A cysteine on a beta strand sat in the middle of this site, with a helix to one side and acidic loops nearby. The target was the UPF0102 protein TPSD3_11435 from Gammaproteobacteria, and the binder was a nanobody. Nothing was measured in a lab: every structure and every outcome was computed.

Here is the target: MPSSASQQQLGRWAEDTARRHLCAQGLTWLCSNYRCRFGEIDLIMQQGEVIVLVEVRYRKNTHYGGAAVSIDARKQQRLLHTASHYLQHHPELADCTCRFDAVLLEGDLHSPQLDWVIDAFQAS

And here is the starting nanobody, numbered sequentially rather than by an antibody scheme: QVQLVESGGGSVQAGGSLRLSCAASGSISSIRVVGWFRQAPGKEREGVAALDTRRGIPYYANSVKGRFTVSLDNAKNTVYLQMNSLKPEDTALYYCAAALRPFSIWSSALIYDYWGQGTQVTVSA

That cysteine was the target's Cys98, and the binder's CDR3 loop lay against it, hydrogen bonding backbone to backbone through Pro102 and Ser104. Other CDR3 side chains reached the helix carrying the target's Leu80 and Leu87, while arginines from CDR1 and CDR2 met its loops. Each design added mutations to the running best, which at first was this starting sequence.

What I111P did, basically, was sharply reduce predicted binding. The binder's Ile111, in CDR3, had packed against the target's Leu80, and with proline there the complex could not be modelled with confidence. Proline restricts the backbone and has no amide hydrogen, so it may have distorted this part of the loop.

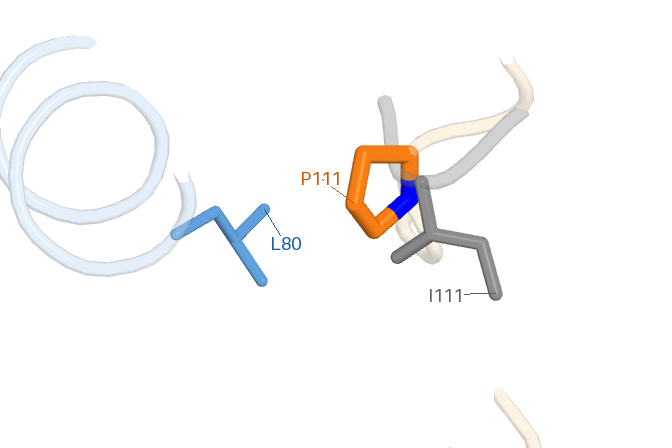
I111P, laid onto the earlier design's pose beside the target's Leu80, with the old side chain gray, the new one orange and the target blue. Each close-up shows one of several predicted models, with close polar atoms joined by dashes; a bond that most other predictions lack is treated as absent in the text.

The R101K+F103M design was predicted to bind far less strongly than the running best. In CDR3, Arg101 had rested on the target's Leu87, and Phe103 had sat among its Leu80, Ala83, Cys98 and Phe100. No reliable binding geometry remained, and with both side chains changed, neither could be singled out.

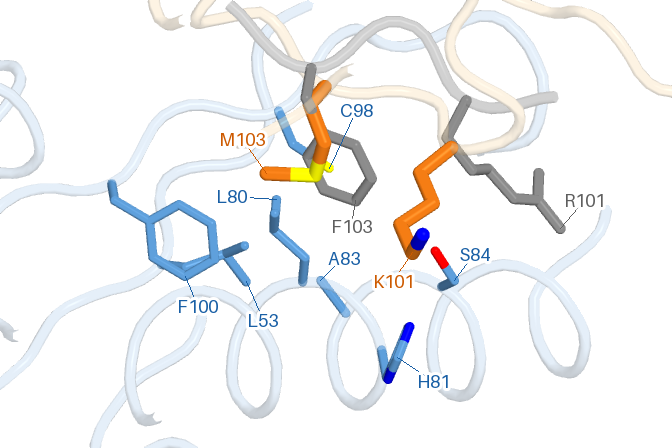
R101K+F103M, with target residues including Leu80, Ala83, Cys98 and Phe100.

The thing to know about R101Y was that it greatly strengthened the modelled interaction. Where the binder's arginine had packed only on the target's Leu87, tyrosine covered Ser84 as well. A flat, rigid ring probably suited this helix face better than a flexible, charged chain. This design became the running best.

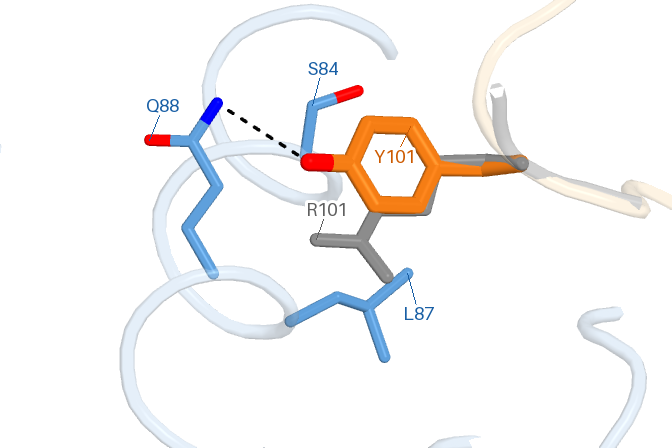
R101Y, with the target's Ser84, Leu87 and Gln88.

The S104V change seemed to hurt predicted binding badly. Valine kept this CDR3 position's backbone bond to the target's Cys98 and its packing on Arg99, but serine's further hydrogen bonds, to the target's Asp119 and Cys98 backbone, disappeared. Valine has no hydroxyl, and it presumably left those polar partners unsatisfied.

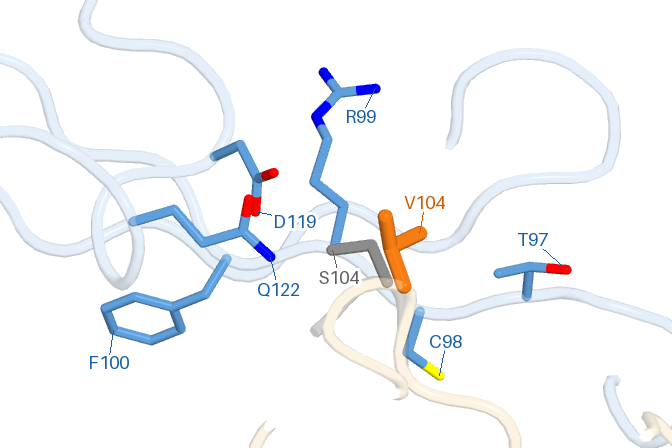
S104V, with target residues including Cys98, Arg99 and Asp119.

With P102A+I111V, binding was expected to increase, and both CDR3 mutations were carried forward. Ala102 kept proline's contacts with the target's Thr97 and Cys98, and Val111 still touched its Leu80. What changed was in CDR1, where the binder's Arg32 gained packing on the target's Asp95 and a hydrogen bond to its Cys96 backbone. Perhaps the binder settled closer, though neither mutation could take the credit alone.

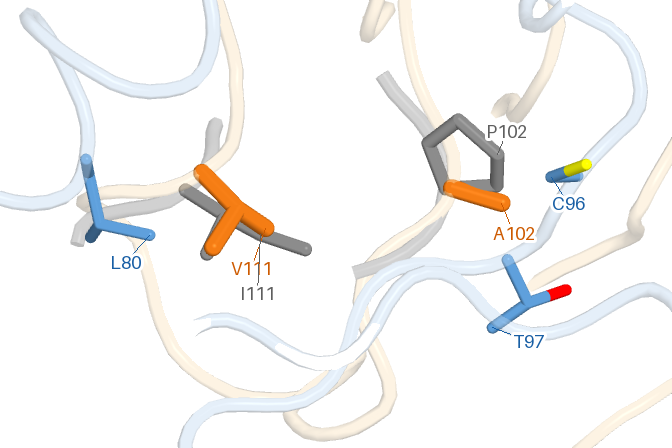
P102A+I111V, with the target's Leu80, Cys96 and Thr97.

What R55H did was cut predicted binding steeply. The binder's Arg55, in CDR2, had formed a salt bridge with the target's Glu49 and a hydrogen bond to its Asp95 backbone. Histidine held no lasting contact, probably because it is shorter and mostly uncharged at neutral pH.

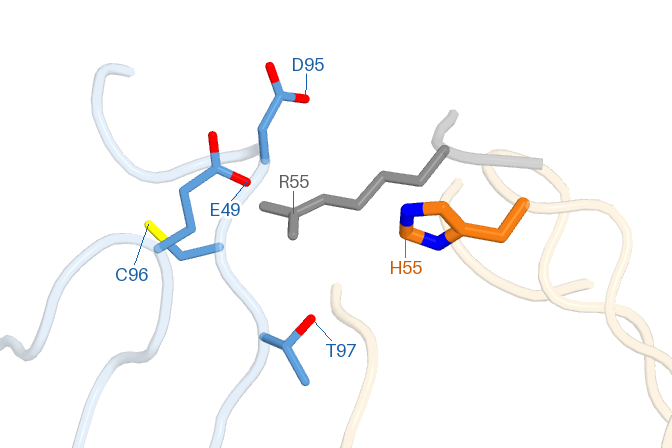
R55H, with the target's Glu49, Asp95, Cys96 and Thr97.

The F103V design bound far less strongly than the running best in the prediction. The binder's Phe103 had spanned the gap between the target's helix, at Leu80 and Ala83, and its strand, at Cys98 and Phe100. With valine, the binder's placement became uncertain. Valine is hydrophobic too, but it was likely too small to fill that pocket.

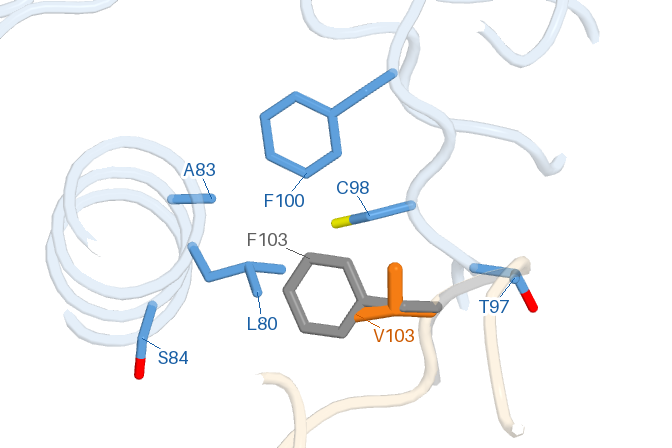
F103V, with target residues including Leu80, Ala83, Cys98 and Phe100.

R32Q+F103L greatly weakened the computed interaction. The binder's Arg32 had hydrogen bonded to the target's backbone at Ala94, Asp95 and Cys96, and glutamine offers less reach and no charge. Leucine, meanwhile, removed the ring from the pocket. No trustworthy complex emerged, and this design could not separate the two effects.

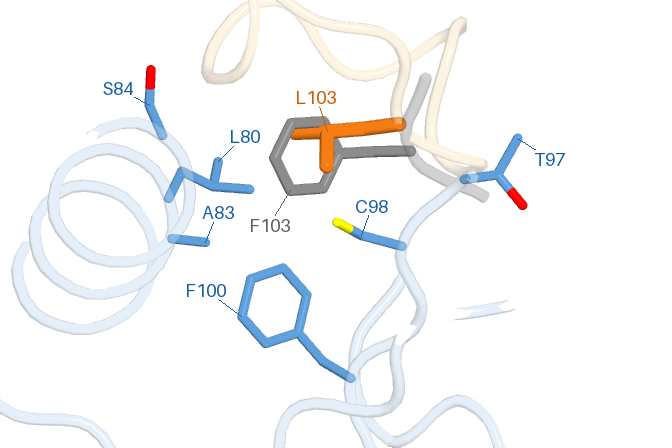
The F103L mutation of this design, with target residues including Leu80, Cys98 and Phe100.

The Y101N change appeared to hurt predicted binding. The binder's Tyr101 had packed on the target's Ser84 and Leu87 and, in the running best, hydrogen bonded to its Gln88 backbone. Asparagine kept only Leu87, presumably covering too little of the helix. A new bond from the binder's Arg54 to the target's Ala94 backbone did not make up the difference.

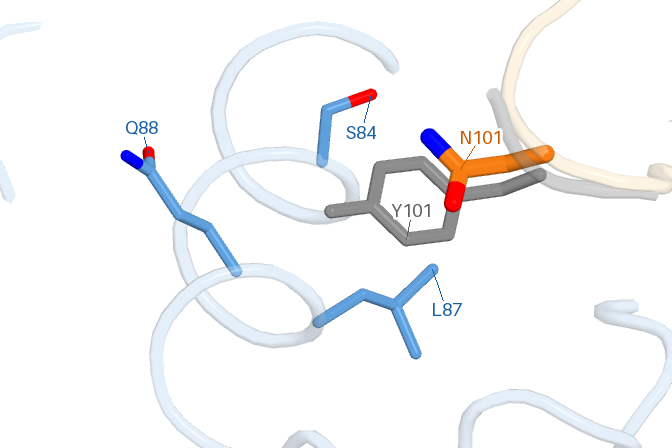
Y101N, with the target's Ser84, Leu87 and Gln88.

With Y101L, binding was expected to fall far below the running best. Leucine still packed on the target's Ser84 and Leu87 but lost the bond to Gln88. Packing also slipped elsewhere: the binder's Arg32 came off the target's Asp95, Phe103 off Ala83, and Leu110 off Leu80. Hydrophobicity alone was apparently not enough, and the residue's shape may have affected how the whole binder sat.

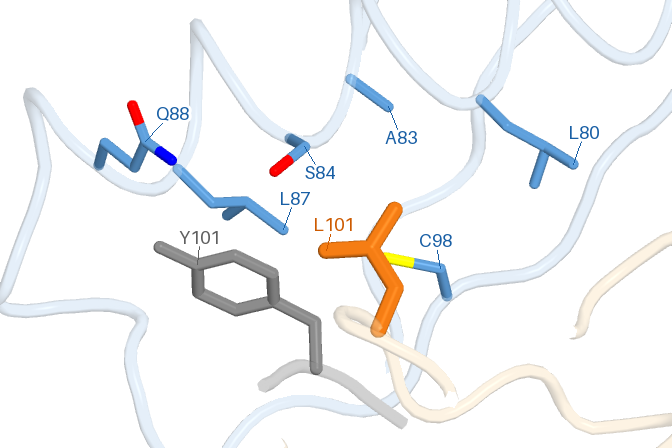
Y101L, with target residues including Ser84, Leu87 and Gln88.

What A102W did, basically, was leave predicted binding about where it was, so alanine stayed. Tryptophan made the same contacts with the target's Thr97 and Cys98, although the binder's Arg32 lost hold of the target's Asp95, and Leu110 of Leu80. Since proline, alanine and tryptophan all kept the Cys98 bond, this position seemed to work mainly through its backbone.

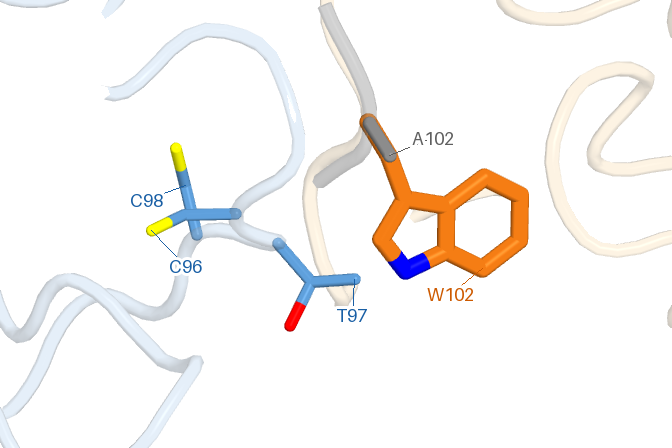
A102W, with the target's Cys96, Thr97 and Cys98.

The Y101F design was modelled to bind about as strongly as the running best, which kept its tyrosine. Phenylalanine could not hydrogen bond to the target's Gln88, but packed against it along with Ser84 and Leu87. That suggested the aromatic ring mattered much more than the hydroxyl.

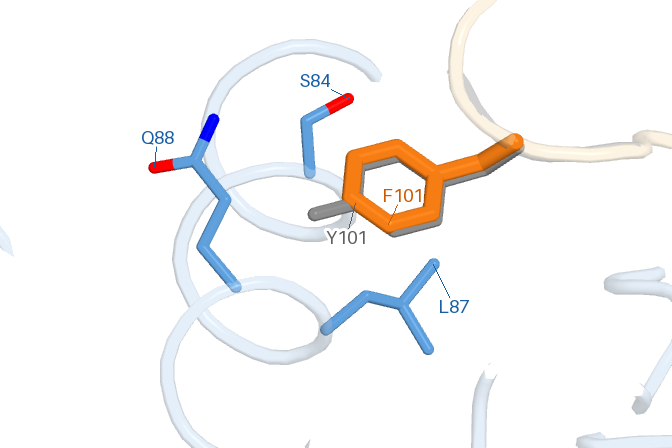
Y101F, with the target's Ser84, Leu87 and Gln88.

The thing to know about Y101K+A102G was that it severely weakened the predicted interaction. The binder's contacts with the target's helix and with its Thr97 and Cys98 gave way to an unreliable model. Lysine removed the ring, and glycine may have loosened the backbone that paired with the strand, but either could have been responsible.

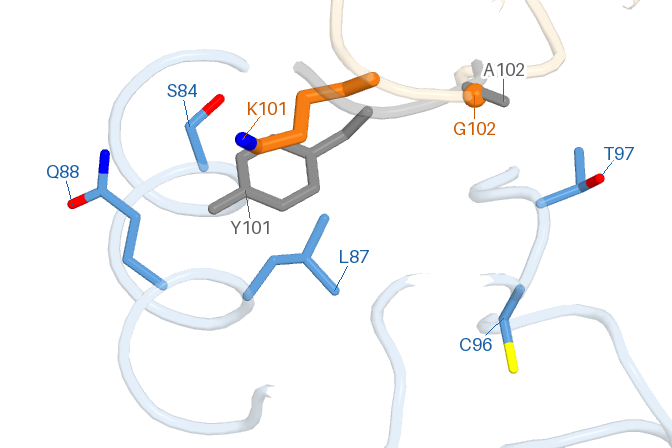
Y101K+A102G, with target residues including Ser84, Leu87, Gln88 and Thr97.

F103L, on its own, seemed to do great harm to predicted binding. With leucine replacing the ring among the target's Leu80, Ala83, Cys98 and Phe100, the binder again found no convincing placement. So this mutation was damaging even without R32Q, and the pocket appeared to need phenylalanine's size and flatness.

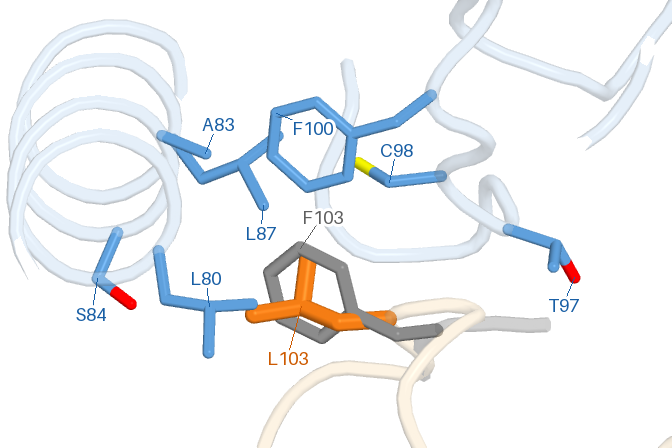
F103L, with target residues including Leu80, Ala83, Cys98 and Phe100.

With L110R+V111F, binding was expected to drop a long way. Both CDR3 residues had packed on the target's Leu80. Arg110 still did, but Phe111 made no stable contact. A charge beside that leucine may have been costly, or the ring too bulky to sit where valine had, and this pair could not tell us which.

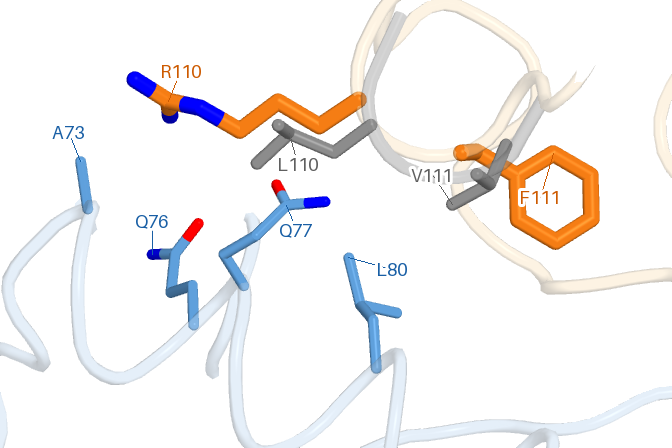
L110R+V111F, with the target's Ala73, Gln76, Gln77 and Leu80.

What R54I+R55Q did was reduce computed binding drastically. These CDR2 arginines had formed salt bridges, Arg54 with the target's Asp95 and Arg55 with its Glu49. Ile54 lost steady contact, and Gln55 only grazed the target's Asp95 and Thr97. As with R55H, the likely cause was removing long, positive side chains from an acidic patch, though Arg54's own share was unknown.

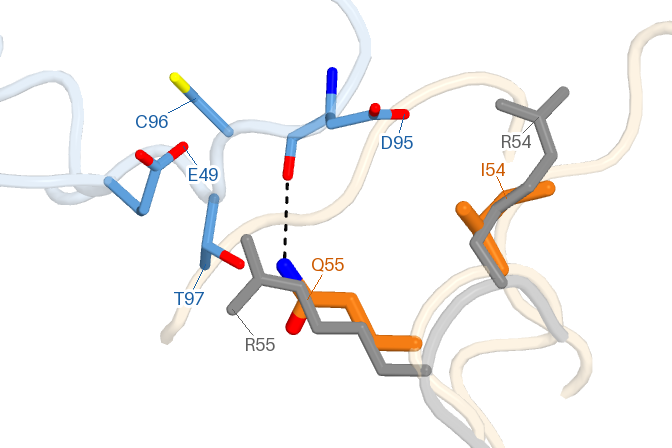
R54I+R55Q, with the target's Glu49, Asp95, Cys96 and Thr97.

The I105P design was predicted to bind more strongly than the running best, and replaced it. The binder's Ile105 had packed on the target's Phe121, and proline touched Gln122 too. The binder's Phe103 gained the target's Leu87, Arg54 gained packing on Asp95, and Leu110 moved from Leu80 to Ala73. Proline may have fixed a favorable bend at this point in CDR3.

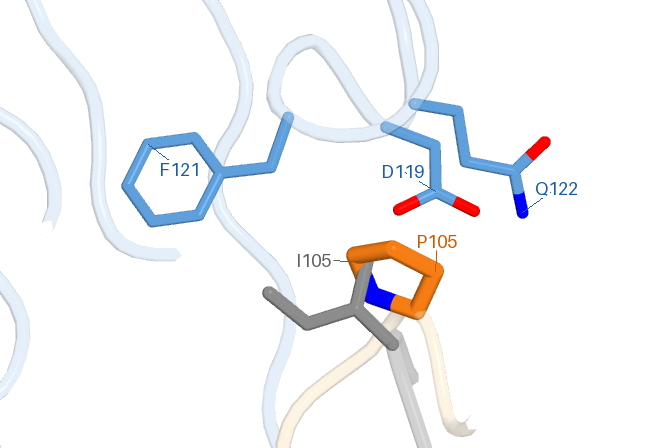
I105P, with the target's Asp119, Phe121 and Gln122.

F103L+S104T weakened the modelled interaction by a wide margin. The binder's Leu103 retained only the target's Leu80 and Cys98, while Thr104, despite its hydroxyl, lost the bonds to Cys98 and Asp119 and merely brushed the surface. The binder's Pro105 came off the target's Gln122, and Leu110 shifted to Gln77 and Leu80. Because F103L had already been harmful alone, threonine's part remained unclear.

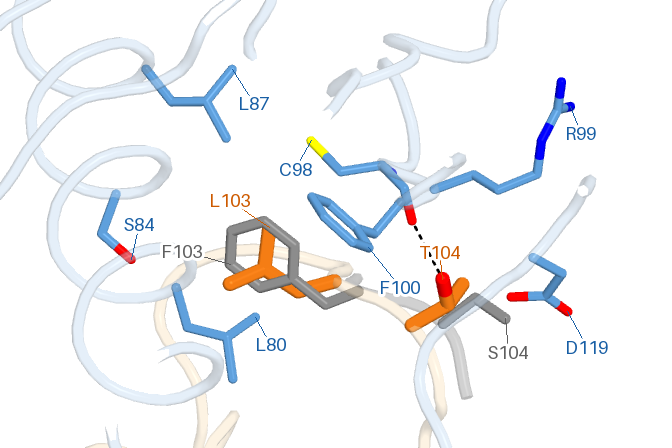
F103L+S104T, with target residues including Leu80, Cys98, Phe100 and Asp119.

The best design overall was therefore R101Y+P102A+I105P+I111V, with a confidently modelled interface and far stronger predicted binding than the start.

Here is its sequence: QVQLVESGGGSVQAGGSLRLSCAASGSISSIRVVGWFRQAPGKEREGVAALDTRRGIPYYANSVKGRFTVSLDNAKNTVYLQMNSLKPEDTALYYCAAALYAFSPWSSALVYDYWGQGTQVTVSA

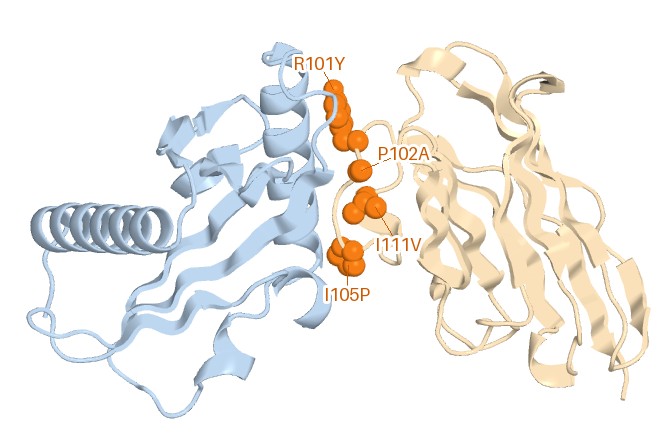
The final complex, with the target pale blue, the binder pale orange and the side chains that differ from the start as orange spheres.

So what did this target want from a binder? The predictions favored a CDR3 whose backbone paired with the target's Cys98, with phenylalanine at binder position 103 filling the pocket between helix and strand. They favored an aromatic ring at 101 against the target's Ser84 and Leu87, serine at 104 bonding to its Asp119, and proline at 105 against its Phe121 and Gln122. Binder position 102 accepted both small and large side chains, while modest aliphatic ones served at 110 and 111.

Around that core, the predictions favored arginine at binder position 55, facing the target's Glu49. The best design also kept Arg32 and Arg54 against the target's Asp95 loop, although neither was tested alone. What the predictions argued against was shrinking Phe103, giving up the ring at 101, replacing Ser104 with valine, putting proline at 111, or stripping the positive charge from CDR2.